Design review of a minibinder against a Thalassoglobus universal stress protein

The target was a universal stress protein from Thalassoglobus.

Target sequence: MVNLKRILFPTDFSECAEAAAVYASDLASRYDAELQVLHVIHDVSLDVPDFGMGLAFPGYLENLPQRRKEISSAVKQSLELLISQFPEGLKAVDSHMKFGNPISEILEFVETQDIDLIVMGTHGRTGFSHAILGSVAERVLRHAQCPVLTIRGDQTDGTTPDKNTDDVTSD

Starting minibinder: MSEEQYKELLKILFEANKDVDELVENNPKDKEEAQRLTAKLRRKLYEFADKYGSEEVDRSASGIIEYFRAYLFKRMQ

Computed backbone of the complex, before any changes:
Amino acid sequence: MVNLKRILFPTDFSECAEAAAVYASDLASRYDAELQVLHVIHDVSLDVPDFGMGLAFPGYLENLPQRRKEISSAVKQSLELLISQFPEGLKAVDSHMKFGNPISEILEFVETQDIDLIVMGTHGRTGFSHAILGSVAERVLRHAQCPVLTIRGDQTDGTTPDKNTDDVTSD
Amino acid sequence: MSEEQYKELLKILFEANKDVDELVENNPKDKEEAQRLTAKLRRKLYEFADKYGSEEVDRSASGIIEYFRAYLFKRMQ
């Protein structure tokens, strides 16, 4: 008999991750499991080339320590919003924020926090490429010491789906 | 990156900031709309990266999005 006690839901706040959140919270509710939500702020996010960011966003080129603090604050608010949308009655919901490599931080969290199941999206972006899994999900699947449930986010963003979606290019 | 590609990327970024201005002017406490704007920018950046095969933009998209989220919430305060 499978018994889930602690579920990890890593999220990058993408639409694919939103689809996975539904499964993660539902499974946590059904198994009376603790739900651990994790967002990893990628270390390279602090070294992004300009790409015109300084032109489009006043203040982009300013002090990096202040930017890191502002990113942390925004992530905290996004996690709070996400958790507020979970069904009531969950045993325990905890959120976590880490700076680092998403793959490494997810795998370390699983090992150190006795995670029984990872529920995550297949991609951090739309499933535009014909690749089945994004690089984070693929690496987590290969190396995680617990089962991984991957969720495809090929639903629309709340608009009515086009009825003719199955035959759009698969080449 | 070609000049045409760079102009397209700039347009994506300027439109994202224009969306922030509209949110702040109209509904500055609407965190769900903020989440939708962040998702919109994410989609456009990855569509751009896929369209042009841009590994550099693909690798940088998460950082641009983290900065945009921080900028957006700061503007909403």

Nothing was measured experimentally; all structures and binding outcomes are computed predictions.

The first variant changed binder valine 57 to glutamine and alanine 70 to isoleucine. Scoring placed its predicted binding far below the starting design, which remained the running best. In the third helix, Val57 had rested against target Phe51, and Ala70 against target Glu70 and Ile71. The variant could not be placed reliably, so either added polarity at 57 or added bulk at 70 may have been responsible.

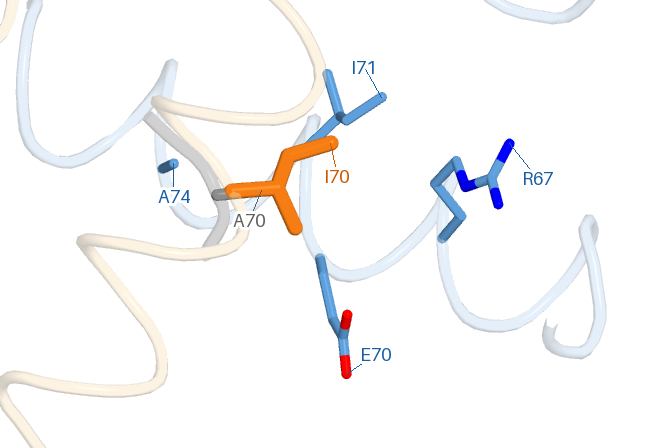
Alanine 70 (gray) to isoleucine (orange), overlaid on the earlier pose, with target Arg67, Glu70, Ile71 and Ala74 in blue. Only one of the repeated predictions is pictured each time, with dashes for its possible hydrogen bonds; the discussion ignores those that don't recur across predictions.

With alanine 39 changed to arginine in the binder's second helix, predicted binding was far stronger than for the running best. Alanine had made no lasting contact. Arginine formed a salt bridge with target Glu18, hydrogen-bonded to the backbone of Phe13 and Ser14, and lay against Ser14, Glu15 and Glu18. A long, positive side chain apparently suited this acidic patch. Binder Gly63 also gained a backbone hydrogen bond to target Ser45. This variant became the running best.

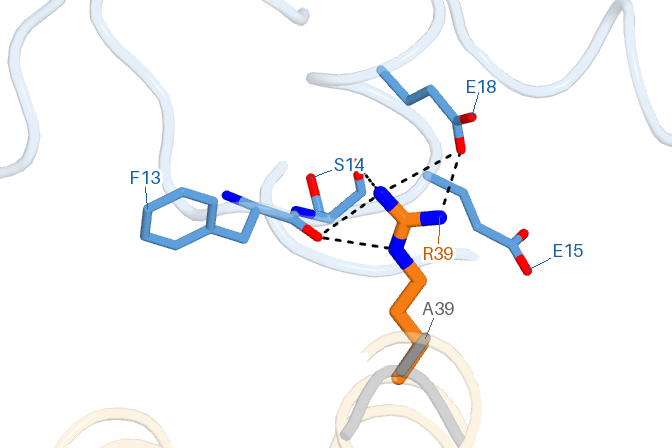
Alanine 39 to arginine, beside target Phe13, Ser14, Glu15 and Glu18.

Bearing phenylalanine 14 to leucine and glutamine 35 to methionine, the binder was predicted to bind more strongly. In the first helix, Leu14 kept the contact with target Ala56 but gave up Leu55. Gln35 had no stable partner in the running best, whereas methionine reached target Phe13 and Ser78, plausibly adding nonpolar packing. Binder Glu32 gained a hydrogen bond to target Gln85, while Arg39 lost its bond to the Phe13 backbone. Neither replacement was tested alone, and both were carried forward.

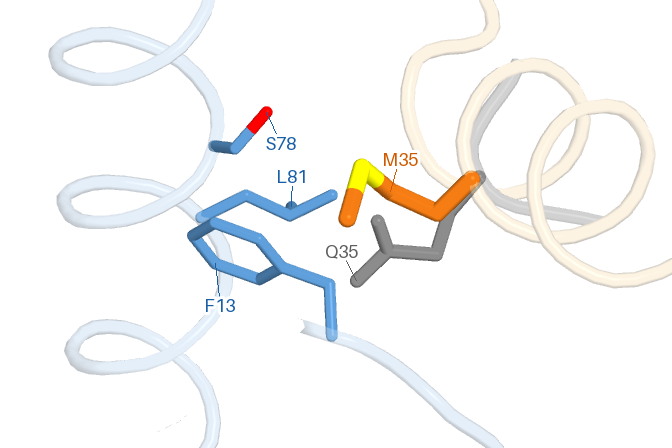
Glutamine 35 to methionine, beside target Phe13, Ser78 and Leu81.

Scoring of glutamate 66 to serine put predicted binding far below the running best. This third-helix glutamate had hydrogen-bonded to target His39 while lying against Ile41, Leu46 and Ile71. Serine only grazed Ile71. It was probably too short to supply either the hydrogen bond or the packing.

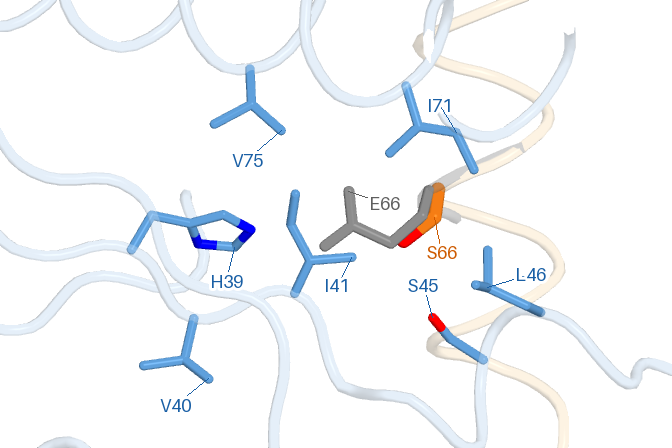
Glutamate 66 to serine, near target His39, Ile41, Leu46 and Ile71.

With lysine 18 changed to tyrosine and glutamate 47 to tyrosine, modelled binding was far weaker than for the running best. Binder position 18 had no steady partner before or after. Glu47, in the second helix, had leaned on target Phe128, and tyrosine lost that contact despite the opportunity for aromatic packing. These modest changes did not clearly explain so large a drop.

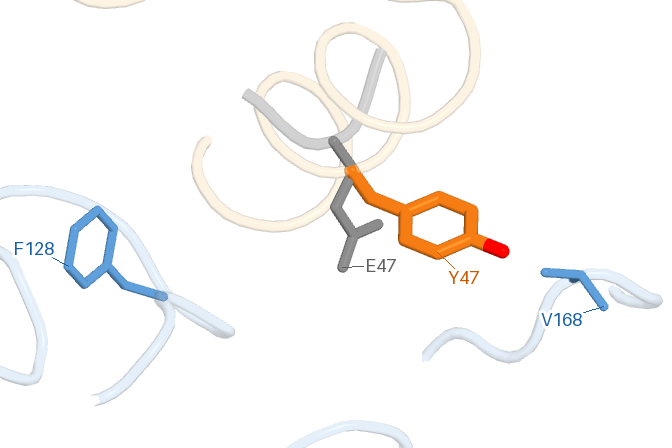
Glutamate 47 to tyrosine, near target Phe128 and Val168.

Carrying glutamate 66 to valine and phenylalanine 73 to valine, the binder was expected to bind far less strongly, and no dependable pose emerged. Valine could not reproduce the hydrogen bond from Glu66 to target His39, and it offered less surface than Phe73 had laid against target Ala74 and Gln77. Either loss could have mattered.

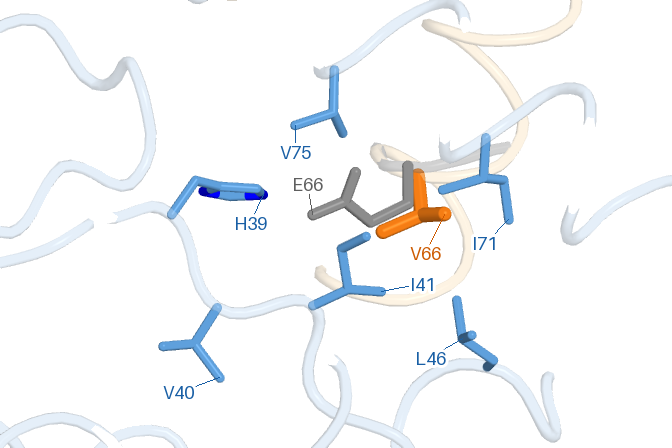
Glutamate 66 to valine, overlaid on the earlier pose near target His39, Ile41, Leu46 and Ile71.

Scoring of glutamate 32 to aspartate left predicted binding about level with the running best. The shorter acid, in the second helix, kept the hydrogen bond to target Gln85 but no longer touched Leu81, suggesting that this packing contributed little. Glutamate was retained.

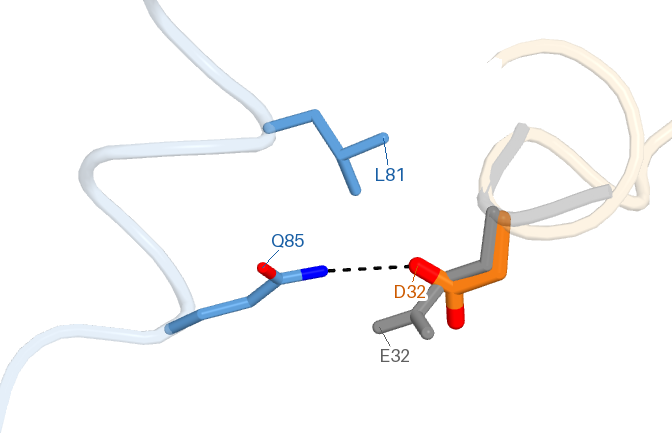
Glutamate 32 to aspartate, beside target Leu81 and Gln85.

With arginine 43 changed to asparagine, computed binding was about the same as for the running best. This second-helix arginine had touched target Thr126 and formed a salt bridge with Asp166. Asparagine hydrogen-bonded to Thr126 instead, which may have compensated, or the bridge to the target's tail may have been worth little. Arginine stayed.

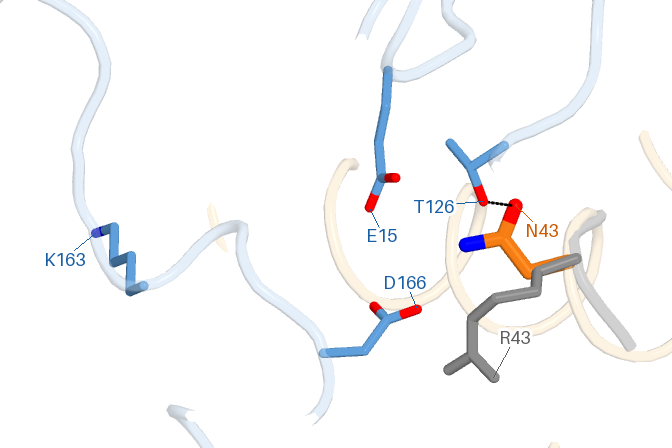
Arginine 43 to asparagine, near target Glu15, Thr126, Lys163 and Asp166.

Bearing glutamate 47 to tryptophan and phenylalanine 73 to asparagine, the binder was predicted to bind far less strongly. Tryptophan, like tyrosine before it, lost the contact with target Phe128. Asn73 still touched target Ala74 but no longer Gln77. Both sites lost packing, so the decline could not be assigned to one.

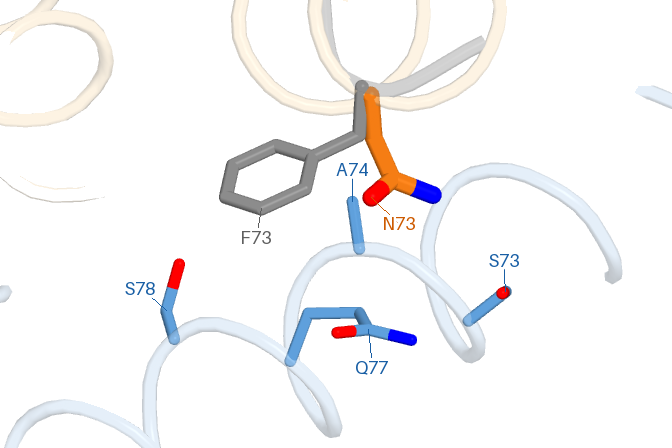
Phenylalanine 73 to asparagine, near target Ala74, Gln77 and Ser78.

Scoring of arginine 39 to methionine together with alanine 70 to leucine placed predicted binding far below the running best. Uncharged Met39 lost the salt bridge to target Glu18 and found no other lasting contact. Leu70 met target Arg67 instead of Glu70 and Ile71. The binder shifted, and its Met35 left target Phe13. Lost charge pairing and crowding at 70 were both plausible causes.

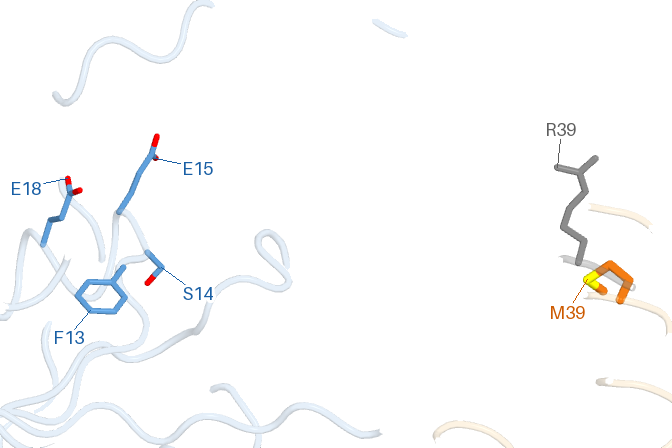
Arginine 39 to methionine, near target Phe13, Ser14, Glu15 and Glu18.

With binder glutamate 15 changed to arginine and aspartate 19 to phenylalanine, modelled binding was far weaker than for the running best. Glu15 had only brushed target Ser170, Asp19 had no steady partner, and neither new residue engaged the target. Along the same first helix, Tyr6 and Leu10 lost target Gly52, and Leu13 lost target Phe57, although Val20 gained it. The effect may have been indirect; the contacts left its size unexplained.

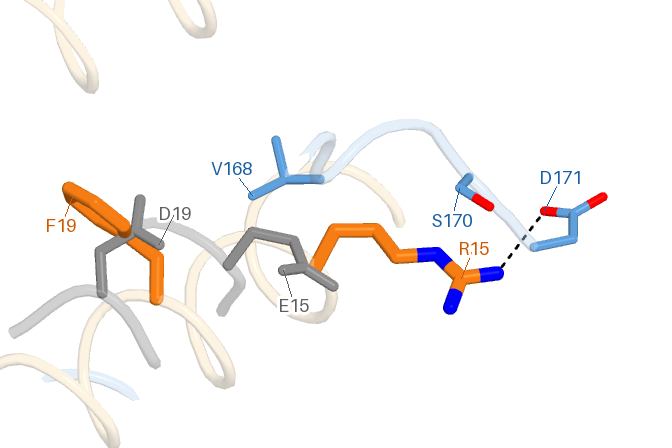
Glutamate 15 to arginine and aspartate 19 to phenylalanine, with the old binder overlaid on the new pose, near target Val168, Ser170 and Asp171.

Carrying leucine 13 to phenylalanine, the binder had essentially unchanged predicted strength. The ring kept leucine's contacts with target Met53 and Phe57 and added Phe51, while binder Arg39 and Arg42 lost some packing. This hydrophobic loop seemed to accept a larger residue without rewarding it, and leucine was kept.

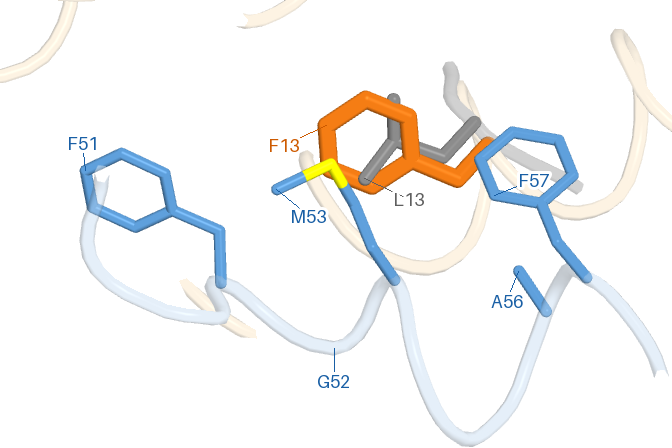
Binder leucine 13 to phenylalanine, among target Phe51, Met53 and Phe57.

Scoring of alanine 70 to arginine put predicted binding far below the running best, and the variant had no trustworthy pose. Alanine had sat against target Glu70 and Ile71. Although arginine could in principle pair with that glutamate, there was probably too little room, a reading consistent with the isoleucine and leucine variants.

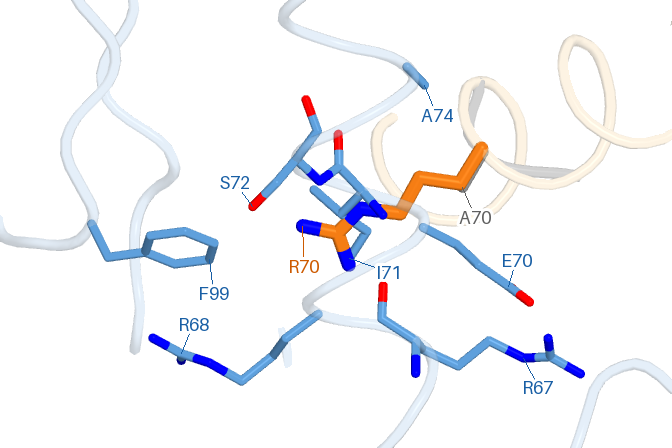
Alanine 70 to arginine, overlaid on the earlier pose near target Arg67, Glu70, Ile71 and Ala74.

With tyrosine 46 changed to isoleucine and glutamate 66 to valine, computed binding was far weaker than for the running best. Binder Tyr46 had lain against target Arg125, where an aromatic ring can complement the flat, charged end of arginine. Valine again removed the group that bonded to target His39. The pose was uncertain, and since serine at 66 had been very costly alone, this variant said little about position 46.

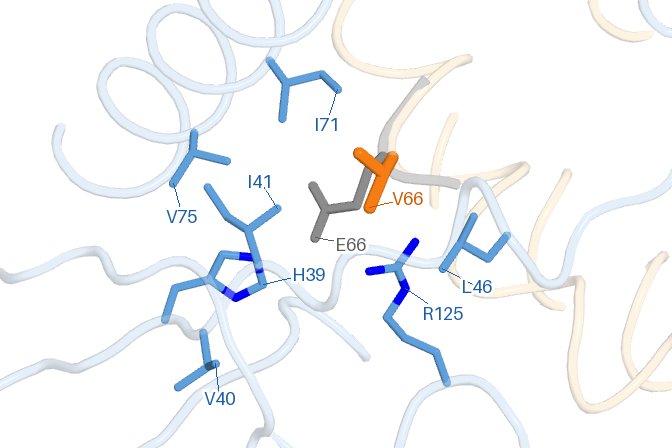
Glutamate 66 to valine, near target His39, Ile41, Leu46 and Ile71.

Bearing aspartate 58 to glutamate and tyrosine 67 to glutamate, the binder was predicted to bind less strongly. Glu58 preserved the salt bridge with target Arg125. Tyr67 had hydrogen-bonded to the backbone of target Leu46 and nestled among Leu46, Val48, Tyr60, Arg67 and Ile71. Glutamate formed a salt bridge with Arg67 and touched Met53 and Tyr60, but lost the backbone bond and the Leu46, Val48 and Ile71 contacts. Losing the ring was the likelier cause, though it was not isolated.

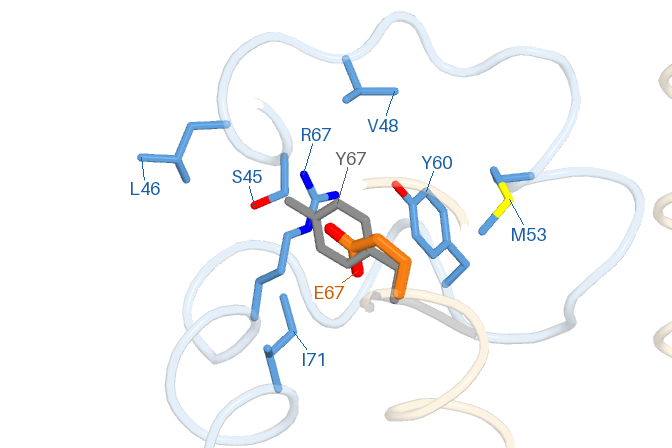
Tyrosine 67 to glutamate, among target Leu46, Val48, Met53, Tyr60, Arg67 and Ile71.

The overall best was the third variant, combining alanine 39 to arginine, phenylalanine 14 to leucine and glutamine 35 to methionine. Its predicted binding was far stronger than the starting design's, with a confidently modelled interface.

Final sequence: MSEEQYKELLKILLEANKDVDELVENNPKDKEEAMRLTRKLRRKLYEFADKYGSEEVDRSASGIIEYFRAYLFKRMQ

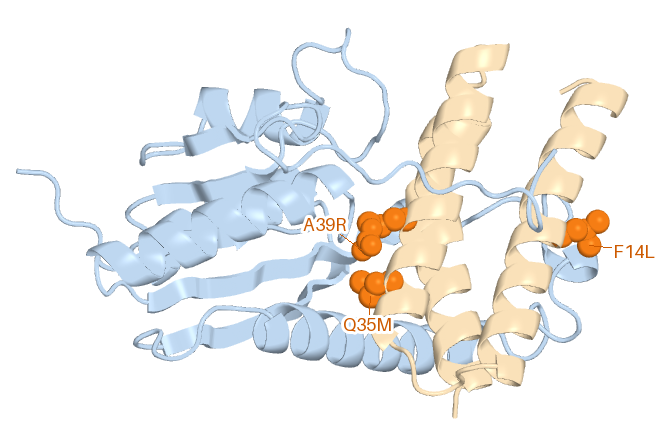
The final complex, with the target pale blue, the binder pale orange and the changed side chains as orange spheres.

Against this target, the predictions favored three binder features most clearly: arginine at 39 facing target Glu18, glutamate at 66 reaching target His39, and small alanine at 70 against target Ile71. Paired replacements gave weaker support to Leu14, Met35, Glu47 and aromatic residues at 67 and 73. The model also placed hydrophobic residues at binder positions 6, 9, 10, 13, 57, 64, 68 and 71 along the target's Phe51 to Phe57 loop, Arg42 against target Asp12, and acids at 50 and 58 against target Arg125, although most were never varied. Positions 13, 32 and 43 tolerated the alternatives tried. The predictions argued against enlarging residue 70 or shortening residue 66 and, less firmly, against removing the charge at 39, removing the rings at 67 and 73, or adding aromatics at 18, 19 and 47, where they found no partner.